Client: How does a binder cover greasy loop residues while also satisfying the exposed backbone and charges around them? That is the problem at this site on the common gamma subunit of Pyrococcus abyssi pyruvate/ketoisovalerate oxidoreductases.

Target: MIEIRFHGRGGQGAVTAANILAEAAFIEGKYVQAFPFFGVERRGAPVTAFTRIDEKPIRIKTQIYEPDVVVVLDPSLLETVDVTAGLKEDGIVIVNTEKSKEEVLEKLKRKPKKLALVDATTIALETLGLPITNTAILGAVAKATGLVKIESVETAIKDTFSGELGEKNAKAAREAFEKTQIFEV

Starting 65-residue minibinder: MTVDEMLEDIKDYAFDEQYKYFKKKNEENGDLTDEEIKEKAKERLDKAMKFYREEGYTALALIFV

Co-folded model of the target and the binder:
């Protein structure tokens, strides 16, 4: 079982990112869960969402306390939130940022085994016209974790958004997949 | 919440990110004034807002959740 925690702010689509990742894994014949966890909803406030993926049926219904993978949609959260809280020792951290590996590592409370960086905000501005990174970041998830193929991510995106919107979001995810830098830490 | 309300909620943030994007590009390879940078950011944002307004409530609600 692999447990993923998404960190974003209200209005950044963390729940939709968790759901699309789950659908991508479901397309590949895996068992999945996706759910939000947040007590107070307010735009701009920190929010979390979760995805579970397994080769066998998932029977647990609890919150994710010890993620295998952490995904950070908004790099400003690194200043105020311990995004690595409960991260497993061999965990993966994926960050939307234009900053260097060294700059990001300085902000993390725990050292991941693998760090993946992508400037998904720039990709979103160029492909979507808005700084909405929830679909683009899933390309980085596919590259860094190998949990899902980029093609399954694109299919799940186009299932969620139809027409030109779906095509643009799938393109953003593929660009992020291609541009993600992976660091063994 | 309406389509217009959802788009209005992100408008200032989206403008700030568009402005930062064009400013950074201009610092590397350009000669635009700050006013010209703001005009480009506004034009790009206005085009995006038009596109997303036409996509409708259901698509926008999914984007922002």
């Amino acid at each position: 079982m692999i447990e993923i925690r998404f960190h974003g702010r209200g209005g950044q689509g963390a729940v939709t990112a968790a759901n699309i990742l789950a659908e991508a894994a479901f397309i590949e014949g895996k068992y999945v869960q996706a759910f939000p966890f947040f007590g107070v909803e307010r735009r701009g406030a920190p929010v979390t969402a979760f995805t579970r993926i397994d080769e066998k049926p998932i029977r647990i219904k609890t919150q994710i306390y010890e993620p295998d993978v952490v995904v950070v949609l908004d790099p400003s959260l690194l200043e105020t939130v311990d995004v690595t809280a409960g991260l497993k020792e061999d965990g993966i951290v994926i960050v939307n940022t234009e900053k260097s590996k060294e700059e990001v590592l300085e902000k993390l409370k725990r050292k991941p085994k693998k760090l993946a960086l992508v400037d998904a905000t720039t990709i979103a501005l160029e492909t979507l016209g808005l700084p909405i990174t929830n679909t683009a970041i899933l390309g980085a998830v596919a590259k860094a974790t190998g949990l899902v193929k980029i093609e399954s991510v694109e299919t799940a995106i186009k299932d969620t958004f139809s027409g030109e919107l779906g095509e643009k979001n799938a393109k953003a995810a593929r660009e992020a997949f291609e541009k993600t830098q992976i660091f063994e830490v | 919440m309406t389509v217009d309300e959802m788009l209005e909620d992100i408008k200032d943030y989206a403008f700030d990110e568009q402005y930062k994007y064009f400013k950074k590009k201009n610092e590397e390879n350009g000669d635009l004034t700050d006013e010209e940078i703001k005009e480009k950011a506004k034009e790009r944002l206005d085009k995006a807002m038009k596109f997303y307004r036409e996509e409708g409530y259901t698509a926008l609600a999914l984007i922002f959740v």

Consultant: Every structure and binding effect here is predicted, not measured. Each mutant carries swaps in the binder and is compared with the reference, the best design so far.

Client: Tyr52 in helix 2 rests on target Leu128, Leu130 and Leu165 and hydrogen-bonds to Leu128's backbone. Does Tyr52→Val leave binding increased, decreased or unchanged?

Consultant: Sharply decreased, by prediction. No reliable pose emerges. Valine probably cannot reach across the leucines, and it lacks the hydroxyl.

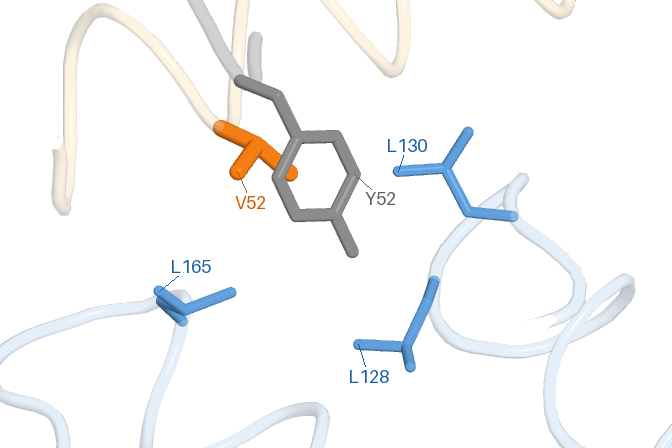
Tyr52→Val beside target Leu128, Leu130 and Leu165, with the old side chain gray, the new orange and the target residues blue. Here and below, any dashes link polar atoms that lie close in one sampled model; the discussion ignores those that don't recur across predictions.

Client: In helix 1, Asp9 forms a salt bridge with target Arg43, and Tyr13 lies against target Pro131. Does Asp9→Glu with Tyr13→Arg bind more tightly?

Consultant: No, far less tightly in the model. Glu9 touches Arg43 without the bridge, and Arg13 hydrogen-bonds to Pro131's backbone. Binder Phe51 loses contacts, and binder Ile63's backbone bond moves from target Asn134 to Gly13. Either swap could be responsible.

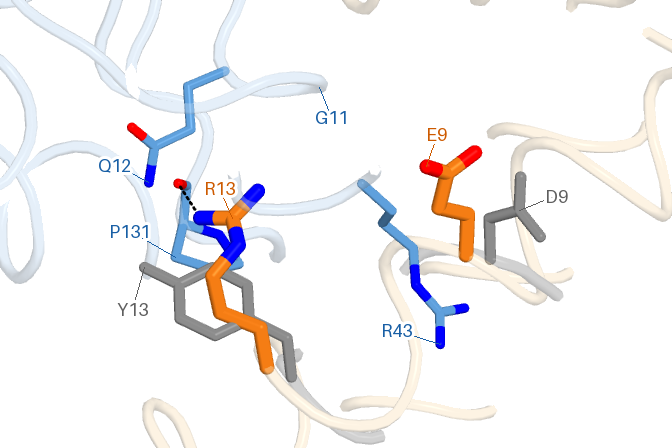
Asp9→Glu and Tyr13→Arg near target Arg43 and Pro131.

Client: How does Asp9→Lys alone, at that salt bridge, compare with the reference?

Consultant: It probably underperforms by a wide margin. Its placement is uncertain, but lysine would plausibly repel target Arg43.

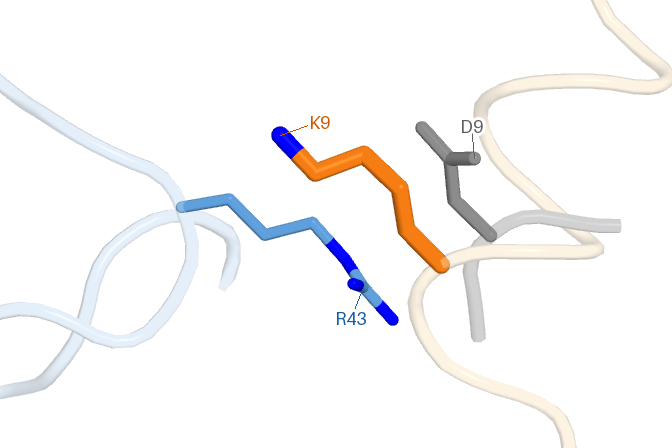
Asp9→Lys beside target Arg43.

Client: Glu17 in helix 1 contacts target Thr121, Leu125 and Pro131. How would you classify Glu17→Ile?

Consultant: Predicted binding is greatly decreased, with no dependable pose. Although the patch is largely nonpolar, a side chain branching near the backbone may fit it poorly.

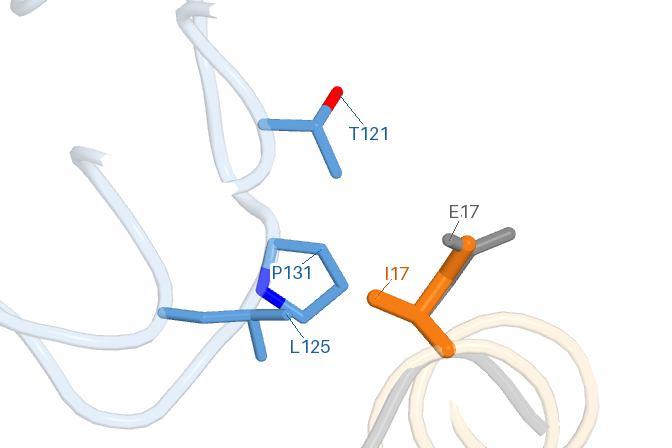
Glu17→Ile with target Thr121, Leu125 and Pro131.

Client: Lys25 in helix 1 only grazes target Glu126. Is Lys25→Ser tighter?

Consultant: No, it is predicted to be much weaker. Serine makes no lasting target contact. Losing a positive charge near Glu126 may matter, but the contacts don't explain so large a drop.

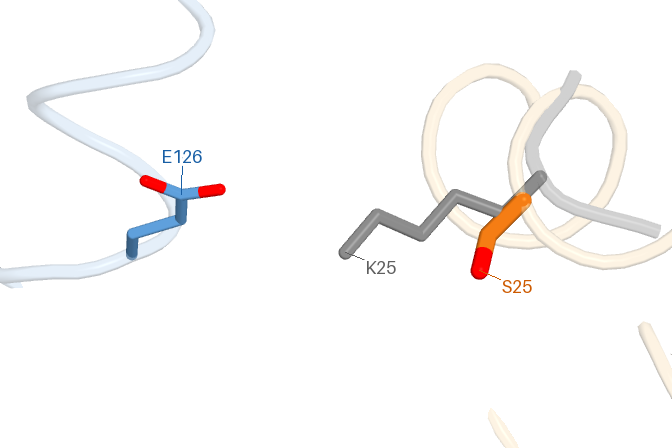
Lys25→Ser near target Glu126.

Client: Phe51 in helix 2 meets target Glu164, Leu165 and Lys168. Ile63 in helix 3 meets target Ile132, Phe161 and Leu165, and its backbone bonds to Asn134. Evaluate Phe51→Thr with Ile63→Arg.

Consultant: The pair probably falls far below the reference, and its pose is unresolved. Removing a ring and putting charge among hydrophobic residues could both hurt.

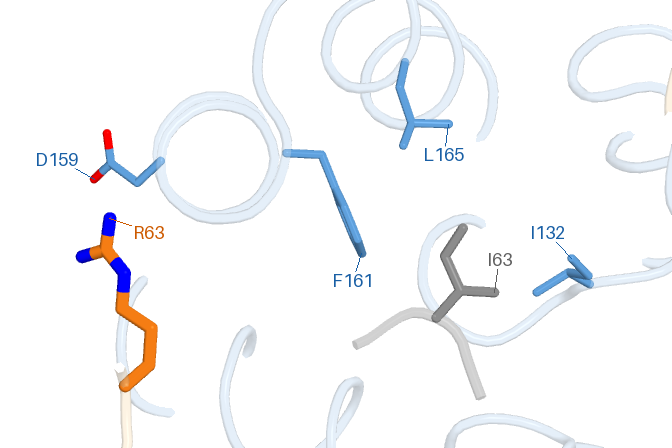
Ile63→Arg, laid onto the reference pose, near target Ile132, Asp159, Phe161 and Leu165.

Client: What does Phe51→Gln alone, replacing that same ring, do to binding?

Consultant: It decreases it greatly, by prediction, leaving no trustworthy pose. A polar amide probably covers target Leu165 and the neighboring side-chain stems poorly.

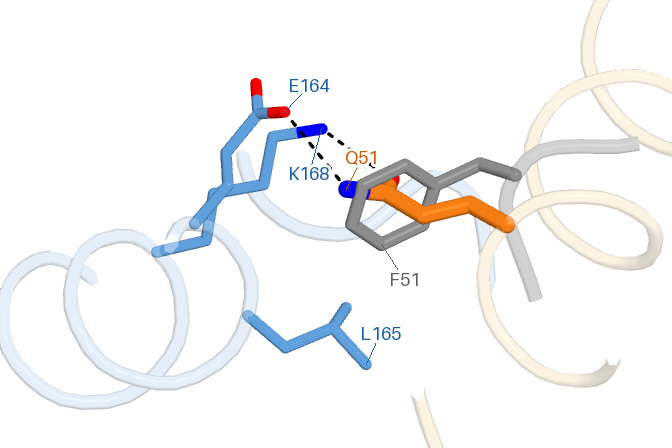
Phe51→Gln with target Glu164, Leu165 and Lys168.

Client: Ile10 in helix 1 leans on target Leu130. Does Ile10→Gln bind more tightly?

Consultant: No, much less tightly, as modelled. Glutamine merely brushes target Gly11, suggesting that useful hydrophobic packing is lost.

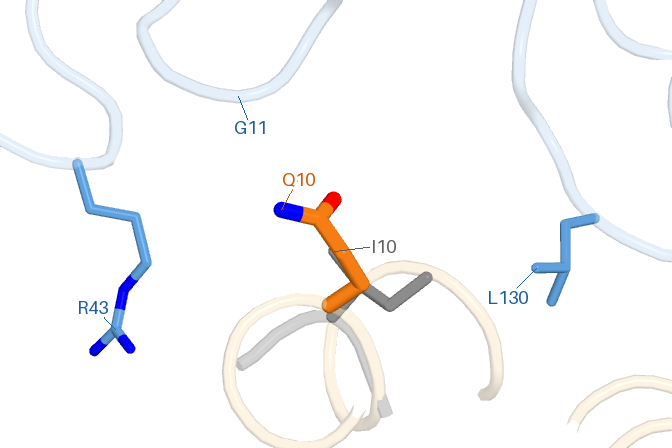
Ile10→Gln among target Gly11, Arg43 and Leu130.

Client: Back at the ring over target Leu165, how does Phe51→Met fare?

Consultant: It probably underperforms badly, again without a settled pose. Hydrophobicity alone seems insufficient, so the ring's broad, rigid shape may matter.

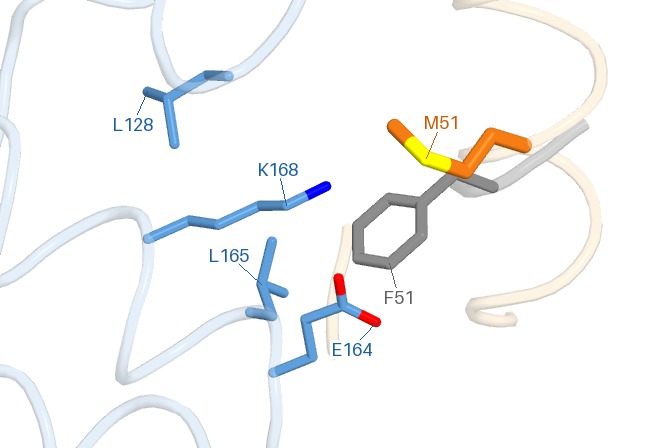
Phe51→Met with target Leu128, Glu164, Leu165 and Lys168.

Client: Tyr21 in helix 1 covers target Thr122, Leu125 and Glu126, hydrogen-bonding to the last. Classify Tyr21→Ala together with Asp9→Ala, at the bridge to target Arg43.

Consultant: Expected binding is strongly decreased, and no convincing pose appears. Alanines presumably give up both the bridge and the ring's packing, though their shares cannot be separated.

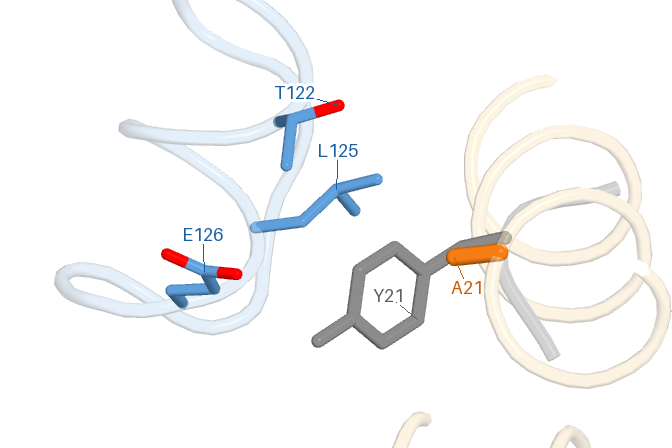
Tyr21→Ala beside target Thr122, Leu125 and Glu126.

Client: Phe64 in helix 3 sits against target Gly11 and Ile132. Is binding tighter with Phe64→Tyr plus Lys25→Arg, near target Glu126?

Consultant: No, it is computed to be far weaker. Arg25 gains a salt bridge to Glu126, but Tyr64 only skims target Gly11, Gln12 and Gly13. Binder Ile63 loses target Asn134 and Leu165, and binder Phe51 loses target Lys168. The added hydroxyl may unsettle this region, but neither swap is isolated.

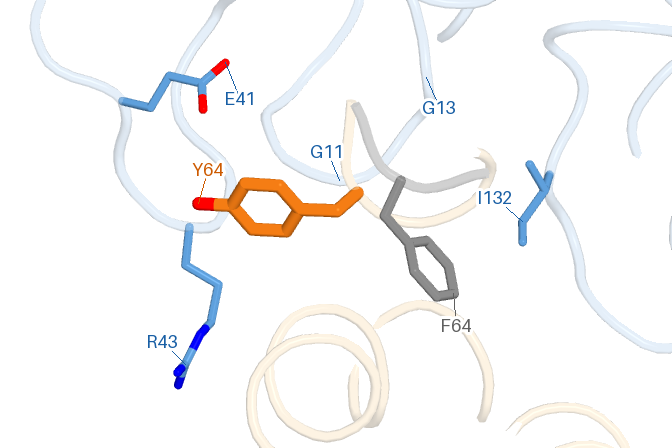
Phe64→Tyr near target Gly11, Gly13, Glu41, Arg43 and Ile132.

Client: Glu55 in helix 2 touches target Leu165. Evaluate Glu55→Gln.

Consultant: It probably outperforms the reference by a wide margin, and becomes the new reference. Gln55 still touches Leu165, so the contacts don't explain the gain. A neutral amide may be cheaper than a carboxylate to bury against leucine.

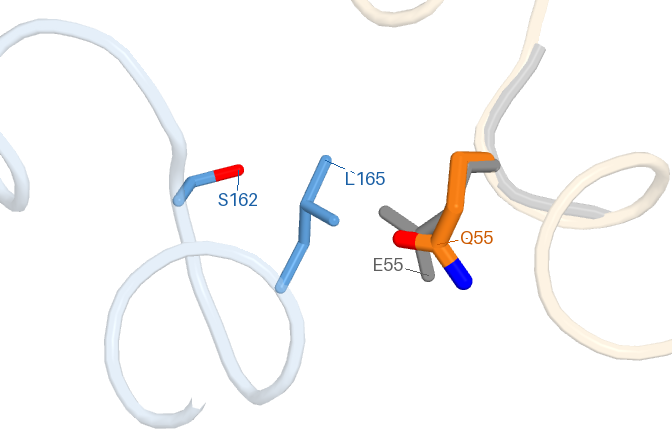
Glu55→Gln beside target Ser162 and Leu165.

Client: With Gln55 carried forward, classify Phe64→Leu, at the contact with target Gly11 and Ile132.

Consultant: Predicted binding is decreased. Leu64 keeps Gly11 and adds a backbone-to-backbone hydrogen bond with target Gly13, but no longer packs against Ile132. That loss may outweigh the bond.

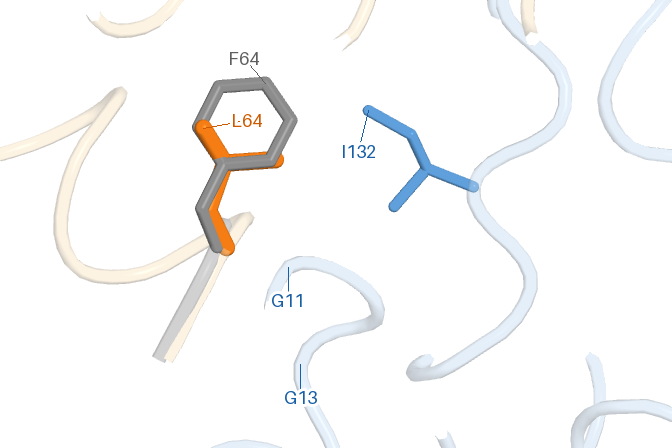
Phe64→Leu with target Gly11, Gly13 and Ile132.

Client: Does Glu17→Tyr, facing target Thr121, Leu125 and Pro131, tighten binding?

Consultant: No, modelled binding is weaker. Tyrosine touches the same residues, so the contacts offer no clear reason. Glutamate's slim, flexible chain may suit this spot better than a ring or an early branch.

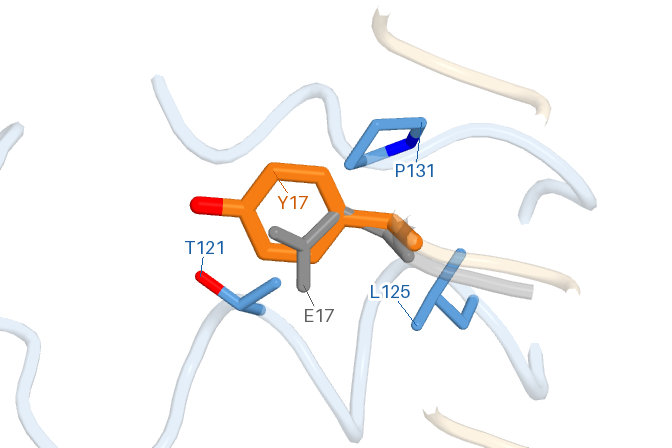
Glu17→Tyr against target Thr121, Leu125 and Pro131.

Client: In this reference, Ile10 only brushes target Ile132, as Lys25 does target Glu126. How does Ile10→Met with Lys25→His compare?

Consultant: It probably underperforms. Met10 settles against target Leu130 and Pro131, while His25 hardly reaches Glu126. Losing lysine's charge might outweigh the added packing, but either swap could be the cause.

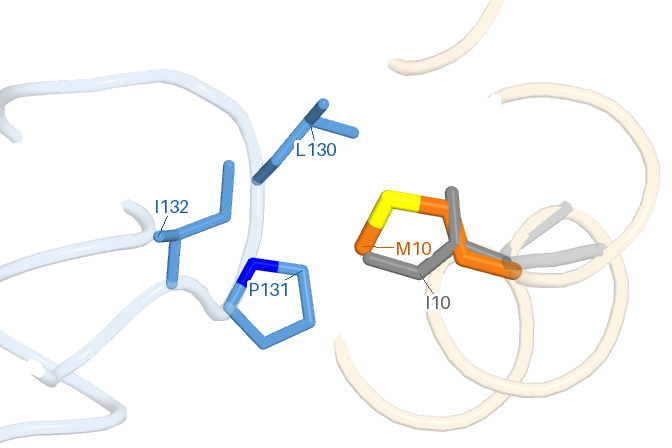
Ile10→Met near target Leu130, Pro131 and Ile132.

Client: Classify Tyr13→Glu with Phe64→Leu, replacing the rings on target Pro131 and Ile132, respectively.

Consultant: Computed binding is greatly decreased. Glu13 lies near target Asp74, Leu64 makes only glancing contacts, and binder Asp9 trades its salt bridge with target Arg43 for a backbone hydrogen bond. The drop exceeds that of Phe64→Leu alone, plausibly because Glu13 and Asp74 repel.

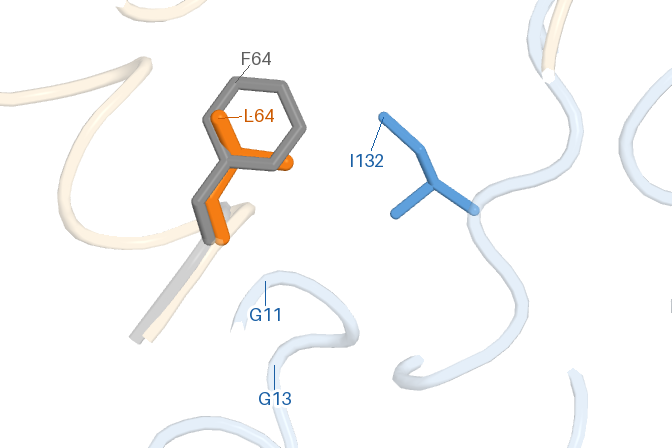
Phe64→Leu in the double mutant, with target Gly11, Gly13 and Ile132.

Client: Ile63 contacts target Ile132, Phe161 and Leu165, while terminal Val65 touches target Val15 and pairs with its backbone. Does Ile63→Met with Val65→Ser bind more tightly?

Consultant: Yes, more tightly by prediction, and both swaps join the reference. Met63 keeps Ile132, Phe161 and the backbone bond to target Asn134, but loses Leu165. Ser65 keeps only the backbone pairing. Flexible methionine may fit more easily, or serine may suit the chain end; the contacts don't settle it.

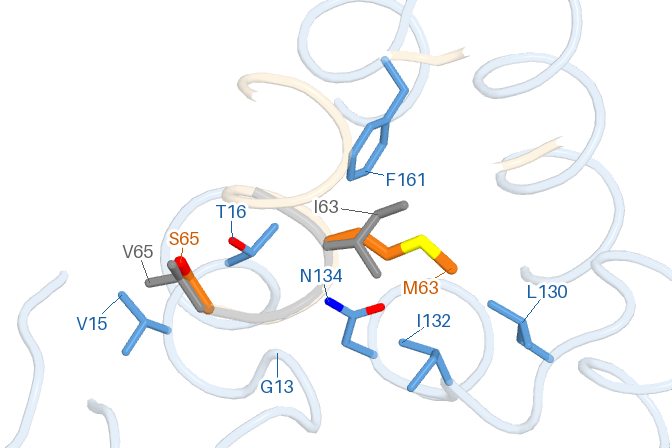
Ile63→Met and Val65→Ser with target Val15, Ile132, Asn134 and Phe161.

Client: Which design is best overall?

Consultant: The one carrying Glu55→Gln, Ile63→Met and Val65→Ser. It is predicted to bind far better than the start, with a confidently modelled interface.

Final sequence: MTVDEMLEDIKDYAFDEQYKYFKKKNEENGDLTDEEIKEKAKERLDKAMKFYREQGYTALALMFS

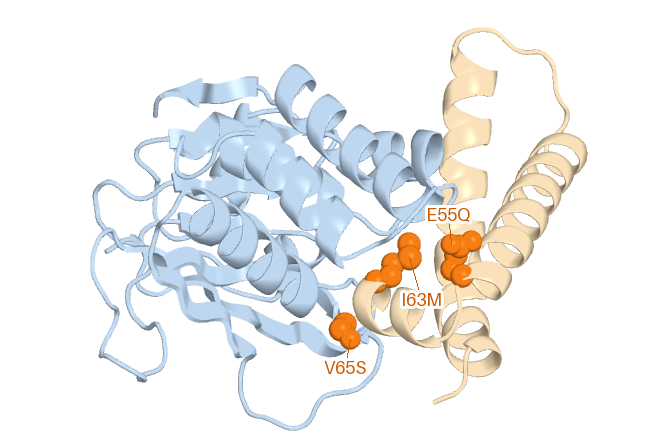
The final complex, with the target pale blue, the binder pale orange and the changed side chains as orange spheres.

Client: So what does this target want from a binder?

Consultant: The predictions favor aromatic rings over its hydrophobic patches: binder Phe51 and Tyr52 around target Leu165, Phe64 on target Ile132 and, judging only from paired swaps, Tyr13 on target Pro131 and Tyr21 on target Leu125. Around these, they favor binder Asp9 opposite target Arg43, neutral glutamine at 55, and keeping Ile10, Glu17 and Lys25. The binder's tail does best with hydrophobic Met63 and small, polar Ser65 together, retaining backbone hydrogen bonds to target Val15, Thr16 and Asn134.

They disfavor shrinking the rings, putting a polar side chain at binder position 10, and placing like charges near target Arg43 or Asp74. An extra hydrogen bond or salt bridge does not appear to repay lost hydrophobic packing.